The target was a cupin domain-containing protein from Gammaproteobacteria.

Target sequence: PLTQIFTNEAGNSSSQPLIRRNEQAEWRDPETGYIRRTVSPSNLKLPFQIVEIEFPPHSRITYETNESSRVVQQQLWVVEGKIEIQLGETSYALGQGDCLAMQLDQPVIYSNHSAQVARYILVVSNQLVPALKESL

Starting nanobody binder, numbered sequentially along its chain: EVQLVESGGGLVQAGESLRLSCAASGSLPDTAIWGWYRQPPGKQREGVAAILPEGLTGYAESVKGRFAISKANAKNTVYLQMNSLRPEDTAVYYCKVLNGTTDYWGQGTQVTVSS

The two are predicted to dock like this:
């Protein structure tokens, strides 16, 4: 049985660098049912956060964003299954083990065309950084 | 210990606009996810819009292009701009915040769109 206790009163979650799996917040997207789990401790001011996504089969979600000279940087690392990422006009097909570095400065579409769950890790900057206009 | 206060609901005619606000009391981490949900008369509560910590916004298909969620970081407040309202948008609208392991809900604000 899984512990369902989520509490700000837990001693380990209030001041510790460690967060246990059963203390990690999960958010279920009401449209697609995907699960977003915030892996990083939320009570610390960290420069990045780690998020795990469990993305259902045959599902698609579109996110909007604004353009800016300062944007969120994200890396997406697939640990199970397949996911297609469309950034603006460019699509990337990712399989197990693949990693995509991306800026969140244009619309993004996540698509799992397969019959299997896609599971991937996001590393997301907590700070806005300059857009990578001239990287390489 | 976080309290959400919604405002901006009311009665409007089809085609008009409303802006809902949801202000949070207390401190929220950068990882908080904000969402708007609605419960139409006689139906289950459904998701409307969400804004993720990284600034991505998502919308239910029925409102895409008409509604816009935004966040004022300095005010700990999220907004829902509702344009081109239709009678089927009539519902109690709820703000939701996931803060760590706890979901917080507002009291709800009634939006009624007359034909």
């Amino acid at each position: 049985p899984l512990t369902q206790i989520f509490t700000n009163e837990a001693g380990n979650s209030s001041s510790q660098p460690l967060i246990r799996r059963n203390e990690q917040a999960e958010w279920r997207d009401p449209e697609t049912g995907y699960i977003r789990r915030t892996v990083s401790p939320s009570n610390l001011k960290l420069p990045f956060q780690i998020v795990e996504i469990e993305f259902p089969p045959h599902s698609r979600i579109t996110y909007e964003t604004n353009e800016s000279s300062r944007v969120v940087q994200q890396q997406l690392w697939v640990v199970e299954g397949k996911i297609e990422i469309q950034l603006g006009e460019t699509s990337y097909a990712l399989g197990q083990g693949d990693c995509l570095a991306m800026q969140l400065d244009q619309p993004v579409i996540y698509s799992n065309h397969s019959a299997q769950v896609a599971r991937y890790i996001l590393v997301v900057s907590n700070q806005l950084v300059p857009a990578l206009k001239e990287s390489l | 210990e976080v309290q959400l206060v919604e405002s901006g609901g009311g009665l409007v005619q089809a085609g008009e606009s409303l802006r809902l606000s949801c202000a949070a009391s207390g401190s929220l981490p950068d990882t908080a996810i904000w969402g708007w949900y609605r419960q139409p008369p006689g139906k289950q509560r459904e998701g409307v819009a969400a804004i993720l910590p990284e600034g991505l916004t998502g919308y239910a298909e029925s409102v895409k292009g008409r509604f816009a969620i935004s966040k004022a970081n300095a005010k700990n407040t999220v907004y829902l701009q509702m344009n081109s309202l239709r009678p089927e948008d009539t519902a109690v609208y709820y703000c939701k915040v996931l803060n760590g392991t706890t979901d917080y809900w507002g009291q709800g604000t009634q939006v009624t769109v007359s034909s």

All structures and binding outcomes described here were computed, not measured.

The first trial made the swap Pro53Asn in the binder's CDR2, and the predicted interaction was weaker than that of the starting design, which remained the reference. Pro53 had only grazed target Arg36, and the variant could not be placed reliably on the target. Proline restricts the backbone, so it may have contributed by shaping the loop.

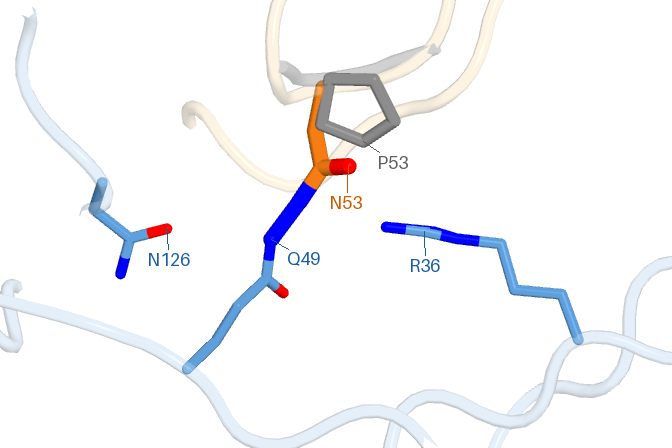
Pro53Asn near target Arg36, Gln49 and Asn126, with the old side chain gray, the new one orange and target residues blue. Throughout, dashed lines are the polar contacts of just the one model drawn; the discussion ignores those that don't recur across predictions.

After Thr31Leu in CDR1, predicted binding was far worse than that of the reference. Thr31 had rested against target Thr38 and Gln49, whereas the variant had no dependable binding geometry. Leucine was possibly too bulky or too nonpolar for this polar patch.

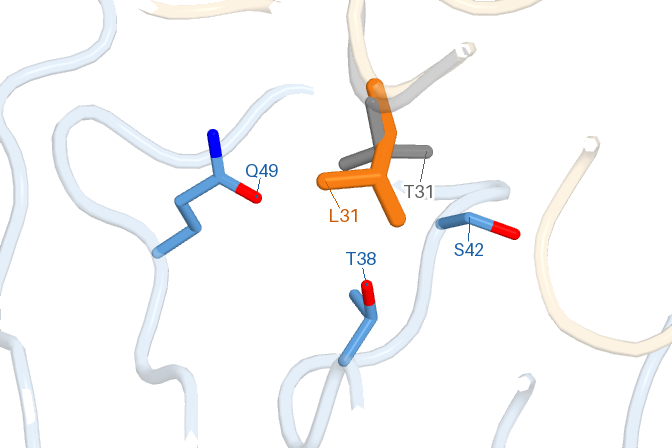
Thr31Leu, laid onto the earlier design's pose, with target Thr38, Ser42 and Gln49.

Thr31Asn, at the same position, left predicted binding about as it was. Asparagine kept the contact with target Thr38 and touched Ser42 in place of Gln49, suggesting that the site accepted modest polar side chains more readily than leucine. The reference kept Thr31.

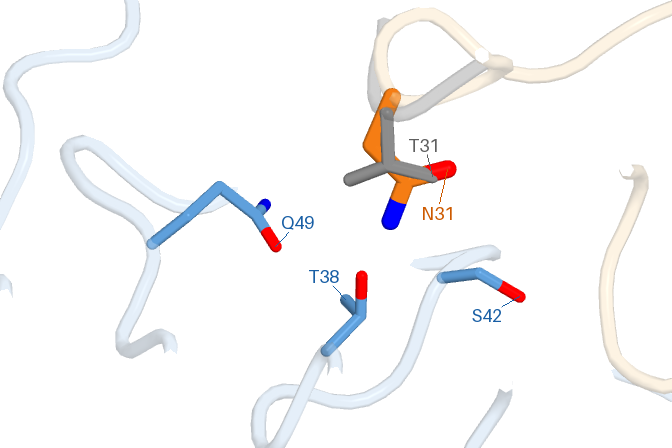
Thr31Asn beside target Thr38, Ser42 and Gln49.

The CDR2 variant Gly58Thr performed better than the reference in the predictions and replaced it. Glycine, lacking a side chain, had scarcely reached target Thr62 and Tyr63. Threonine packed against target Ile61 and Tyr63 and hydrogen-bonded to the backbone of Thr62. Its methyl and hydroxyl groups probably suited a strand offering both nonpolar surface and an available backbone partner.

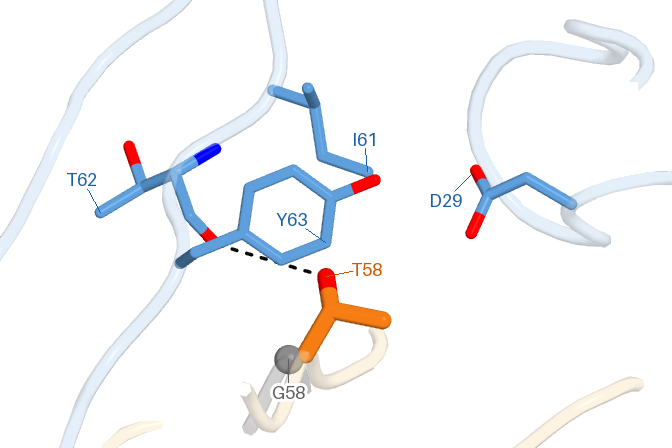
Gly58Thr with target Asp29, Ile61, Thr62 and Tyr63.

Asp30Ser in CDR1 was predicted to leave binding essentially unchanged, and was not adopted. Asp30 had formed a salt bridge with target Lys45, while serine found no lasting partner. The bridge apparently added little, as is common for charge pairs exposed to water.

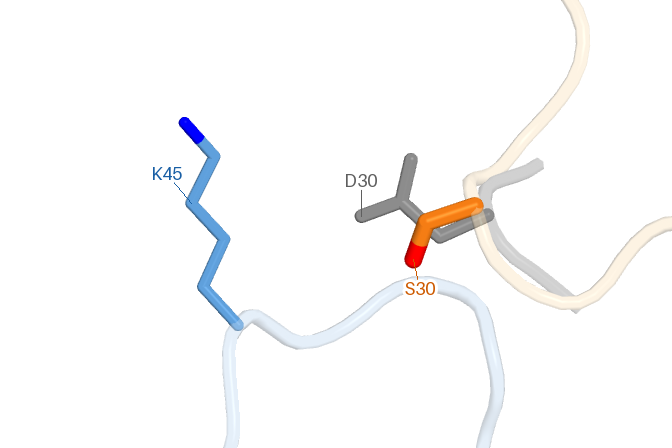
Asp30Ser and target Lys45.

Carrying Pro29Thr in CDR1, the binder was expected to attach more firmly, and this design, which retained Thr58, became the reference. Both proline and threonine lay against target Ser42, so the local contact did not explain the gain. Elsewhere, binder Leu52 moved from target Arg36 to Trp27, and binder Leu98 lost target Ala25. Removing the proline may have let the binder settle differently.

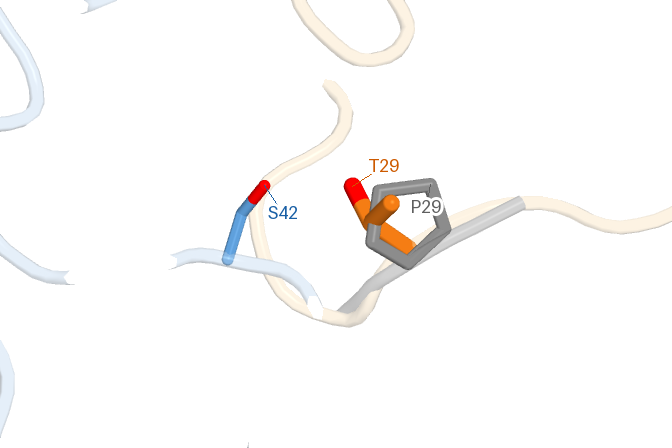
Pro29Thr next to target Ser42.

With Glu54Tyr in CDR2, the modelled interaction was weaker than that of the reference. Glu54 had formed a salt bridge with target Arg36 and touched Val72 and Leu104. Tyrosine contacted target Val72 and Val124 and hydrogen-bonded to Asn126, but could not replace the charge pairing, a plausible cause of the decline. Binder Pro53 gained contact with target Arg36, while binder Asp30, Thr31 and Thr58 lost their links to target Lys45, Gln49 and Ile61, respectively.

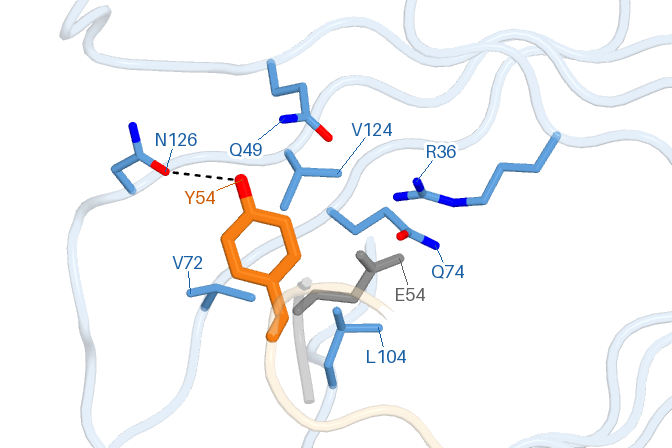
Glu54Tyr among target Arg36, Val72, Leu104, Val124 and Asn126.

Computed binding after Ile33Thr in CDR1 was on par with the reference, which kept isoleucine. Both side chains leaned on target Trp27, so the smaller branched residue seemed sufficient. Binder Leu52 shifted from target Trp27 to Arg36, while binder Lys96 reached Trp27 and binder Thr29 reached target Asn43.

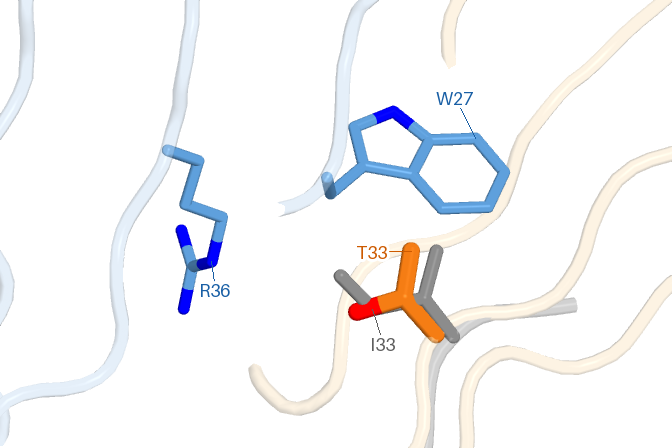
Ile33Thr with target Trp27 and Arg36.

Leu52Glu in CDR2 greatly weakened predicted binding. Leucine had packed against the aromatic rings of target Trp27 and Tyr63. Glutamate lost Trp27, although it formed a salt bridge with target Arg36 and hydrogen bonds with Tyr34 and Tyr63. Binder Thr58 also lost its hydrogen bond to the target Thr62 backbone. The new polar contacts probably did not repay the cost of removing water from a charged group in an aromatic site.

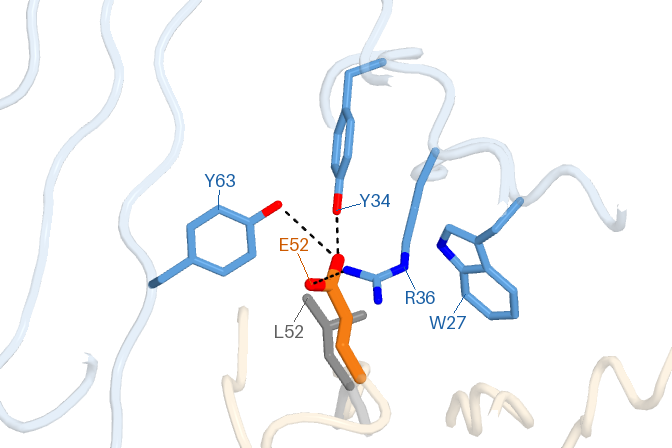
Leu52Glu amid target Trp27, Tyr34, Arg36 and Tyr63.

The Leu52Asp variant performed far worse than the reference in the predictions. The shorter acid also paired with target Arg36, but packed on neither Trp27 nor Tyr63. Binder Leu56 and Leu98 picked up target Thr65 and Ala25, respectively, while the binder's Asp30 salt bridge and Thr58 hydrogen bond disappeared. Again, a charge pair appeared to be a poor substitute for hydrophobic packing here.

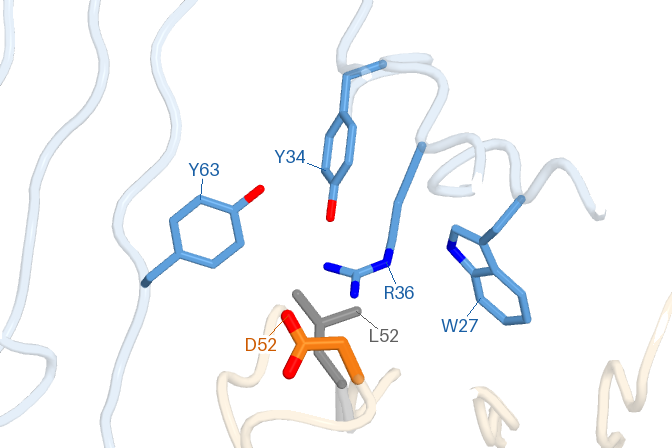
Leu52Asp with target Trp27, Tyr34, Arg36 and Tyr63.

Gly100Ala in CDR3 was expected to make little difference to binding, and was not kept. Glycine had only brushed target Ala25, and alanine made similarly faint contact with Ala25 and Ser42. Binder Leu52 gained contact with target Arg36, but the added methyl group itself seemed to find little to pack against.

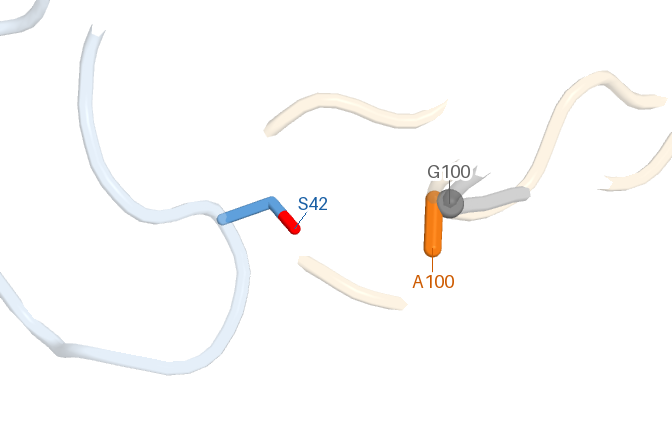
Gly100Ala near target Ser42.

Carrying Leu56Ile in CDR2, the binder was predicted to attach far less firmly. Both isomers contacted target Tyr63 and Leu104, but binder Thr58 lost its packing on target Ile61 and its hydrogen bond to Thr62, and binder Asp30 lost its salt bridge. Isoleucine branches closer to the backbone than leucine, which may have displaced the neighboring stretch of CDR2.

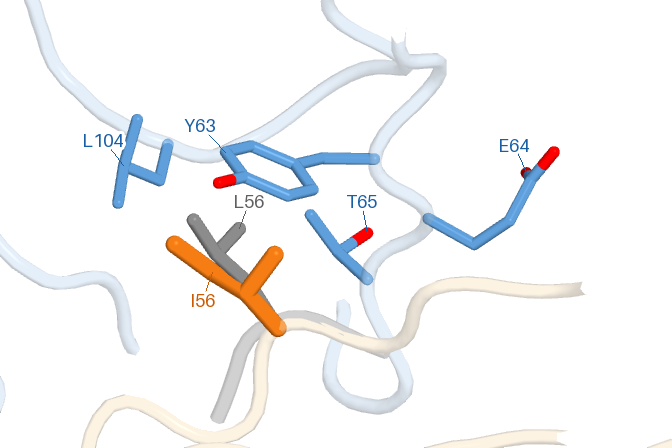
Leu56Ile beside target Tyr63, Glu64, Thr65 and Leu104.

With Thr58Arg, the binder formed a weaker computed interaction than the reference did. Arginine kept contact with target Ile61 and Tyr63 and added salt bridges to Asp29 and Glu31. However, the hydrogen bond to the target Thr62 backbone was gone, and binder Leu52 lost target Trp27. Threonine's short-range bond was perhaps worth more than charge pairs made by a long, flexible side chain.

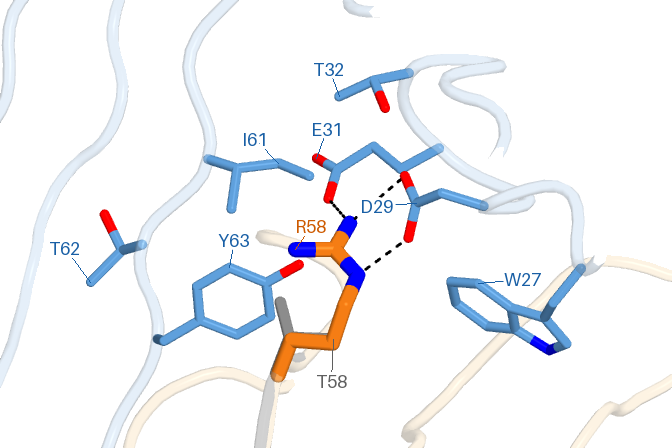
Thr58Arg with target Asp29, Glu31, Ile61, Thr62 and Tyr63.

After Leu52Ala, modelled binding was far worse than that of the reference. Alanine gave up target Trp27 and Tyr63 and only skimmed Arg36. Although binder Thr29 gained target Asn43, binder Tyr37 lost target Pro30, and the binder's Asp30 salt bridge and Thr58 hydrogen bond were lost too. Since alanine introduced no charge, the loss of leucine's nonpolar bulk probably contributed to the declines with all three replacements.

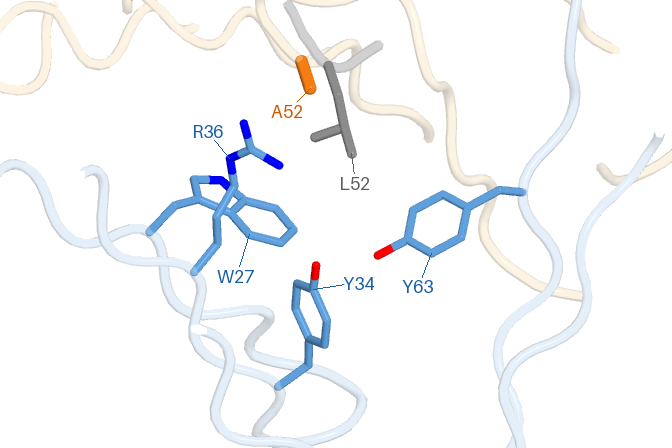
Leu52Ala among target Trp27, Tyr34, Arg36 and Tyr63.

The swap Gly100Arg left predicted binding about level with the reference, and was not carried forward. Despite its length, arginine made only glancing contact with target Ser14, Ala25, Ser42 and Asn43, none of which offered an opposite charge. As in the Gly100Ala trial, binder Leu52 gained target Arg36.

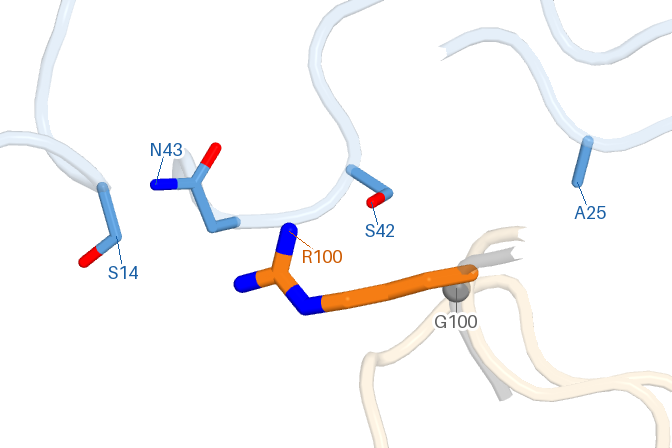
Gly100Arg near target Ser14, Ala25, Ser42 and Asn43.

The Gly100Leu variant was computed to perform on par with the reference, which kept glycine. Leucine came only lightly against target Ala25, Ser42 and Asn43. The similar outcomes for small, charged and hydrophobic replacements suggested that this position lay at the rim of the interface.

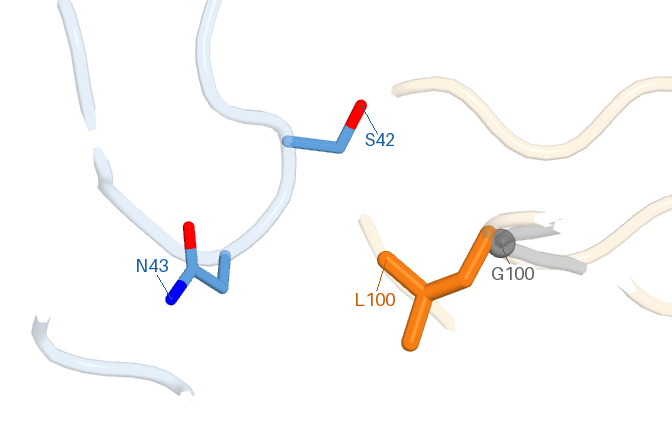
Gly100Leu with target Ser42 and Asn43.

Pro53Leu was predicted to weaken binding relative to the reference. Leucine reached target Gln49, and binder Ile33 and Leu52 both gained contact with target Arg36, so the contacts did not account for the decline. Together with the asparagine result, this pointed to a role for proline in maintaining loop shape.

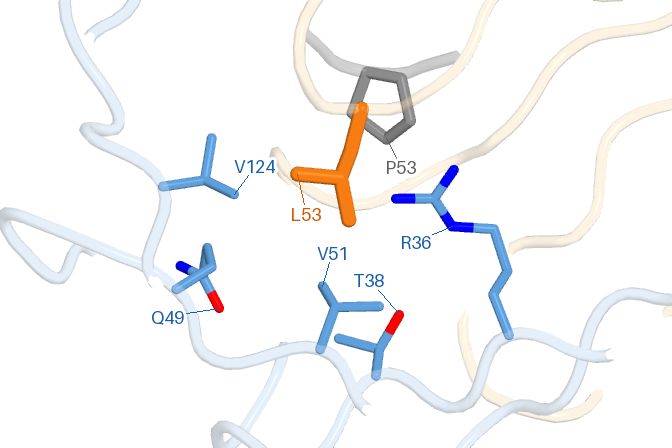
Pro53Leu among target Arg36, Thr38, Gln49, Val51 and Val124.

The best design overall carried Pro29Thr and Gly58Thr. Its predicted binding was far better than that of the starting nanobody, and its interface was modelled with confidence.

Final sequence: EVQLVESGGGLVQAGESLRLSCAASGSLTDTAIWGWYRQPPGKQREGVAAILPEGLTTYAESVKGRFAISKANAKNTVYLQMNSLRPEDTAVYYCKVLNGTTDYWGQGTQVTVSS

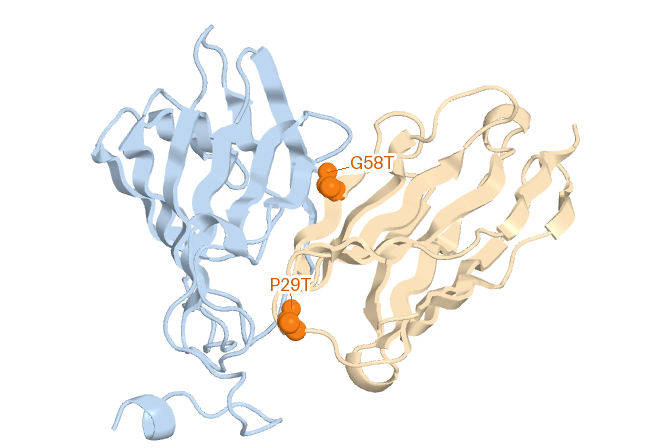
The final complex, with the target pale blue, the binder pale orange and the side chains from Pro29Thr and Gly58Thr as orange spheres.

The predictions favored a binder whose CDR2 fitted closely around target Tyr63 and its strand. Leucine was preferred at binder position 52, against target Trp27 and Tyr63, and at 56, against target Tyr63 and Leu104. Binder Thr58 combined packing with a hydrogen bond to the target backbone, next to the bonds from the unvaried binder Thr57 to target Glu64. The binder also did best with a rigid proline at 53 and an acidic glutamate at 54, facing target Arg36. In CDR1, the predictions favored threonine over proline at 29 and a modest polar residue at 31, while binder positions 30, 33 and 100 tolerated the swaps tried.

The predictions argued against an acid or a very small side chain at binder position 52, replacement of Pro53, leucine at 31, tyrosine at 54, isoleucine at 56 and arginine at 58. Added salt bridges did not improve predicted binding where they came at the expense of aromatic packing or the hydrogen bond to the target's backbone.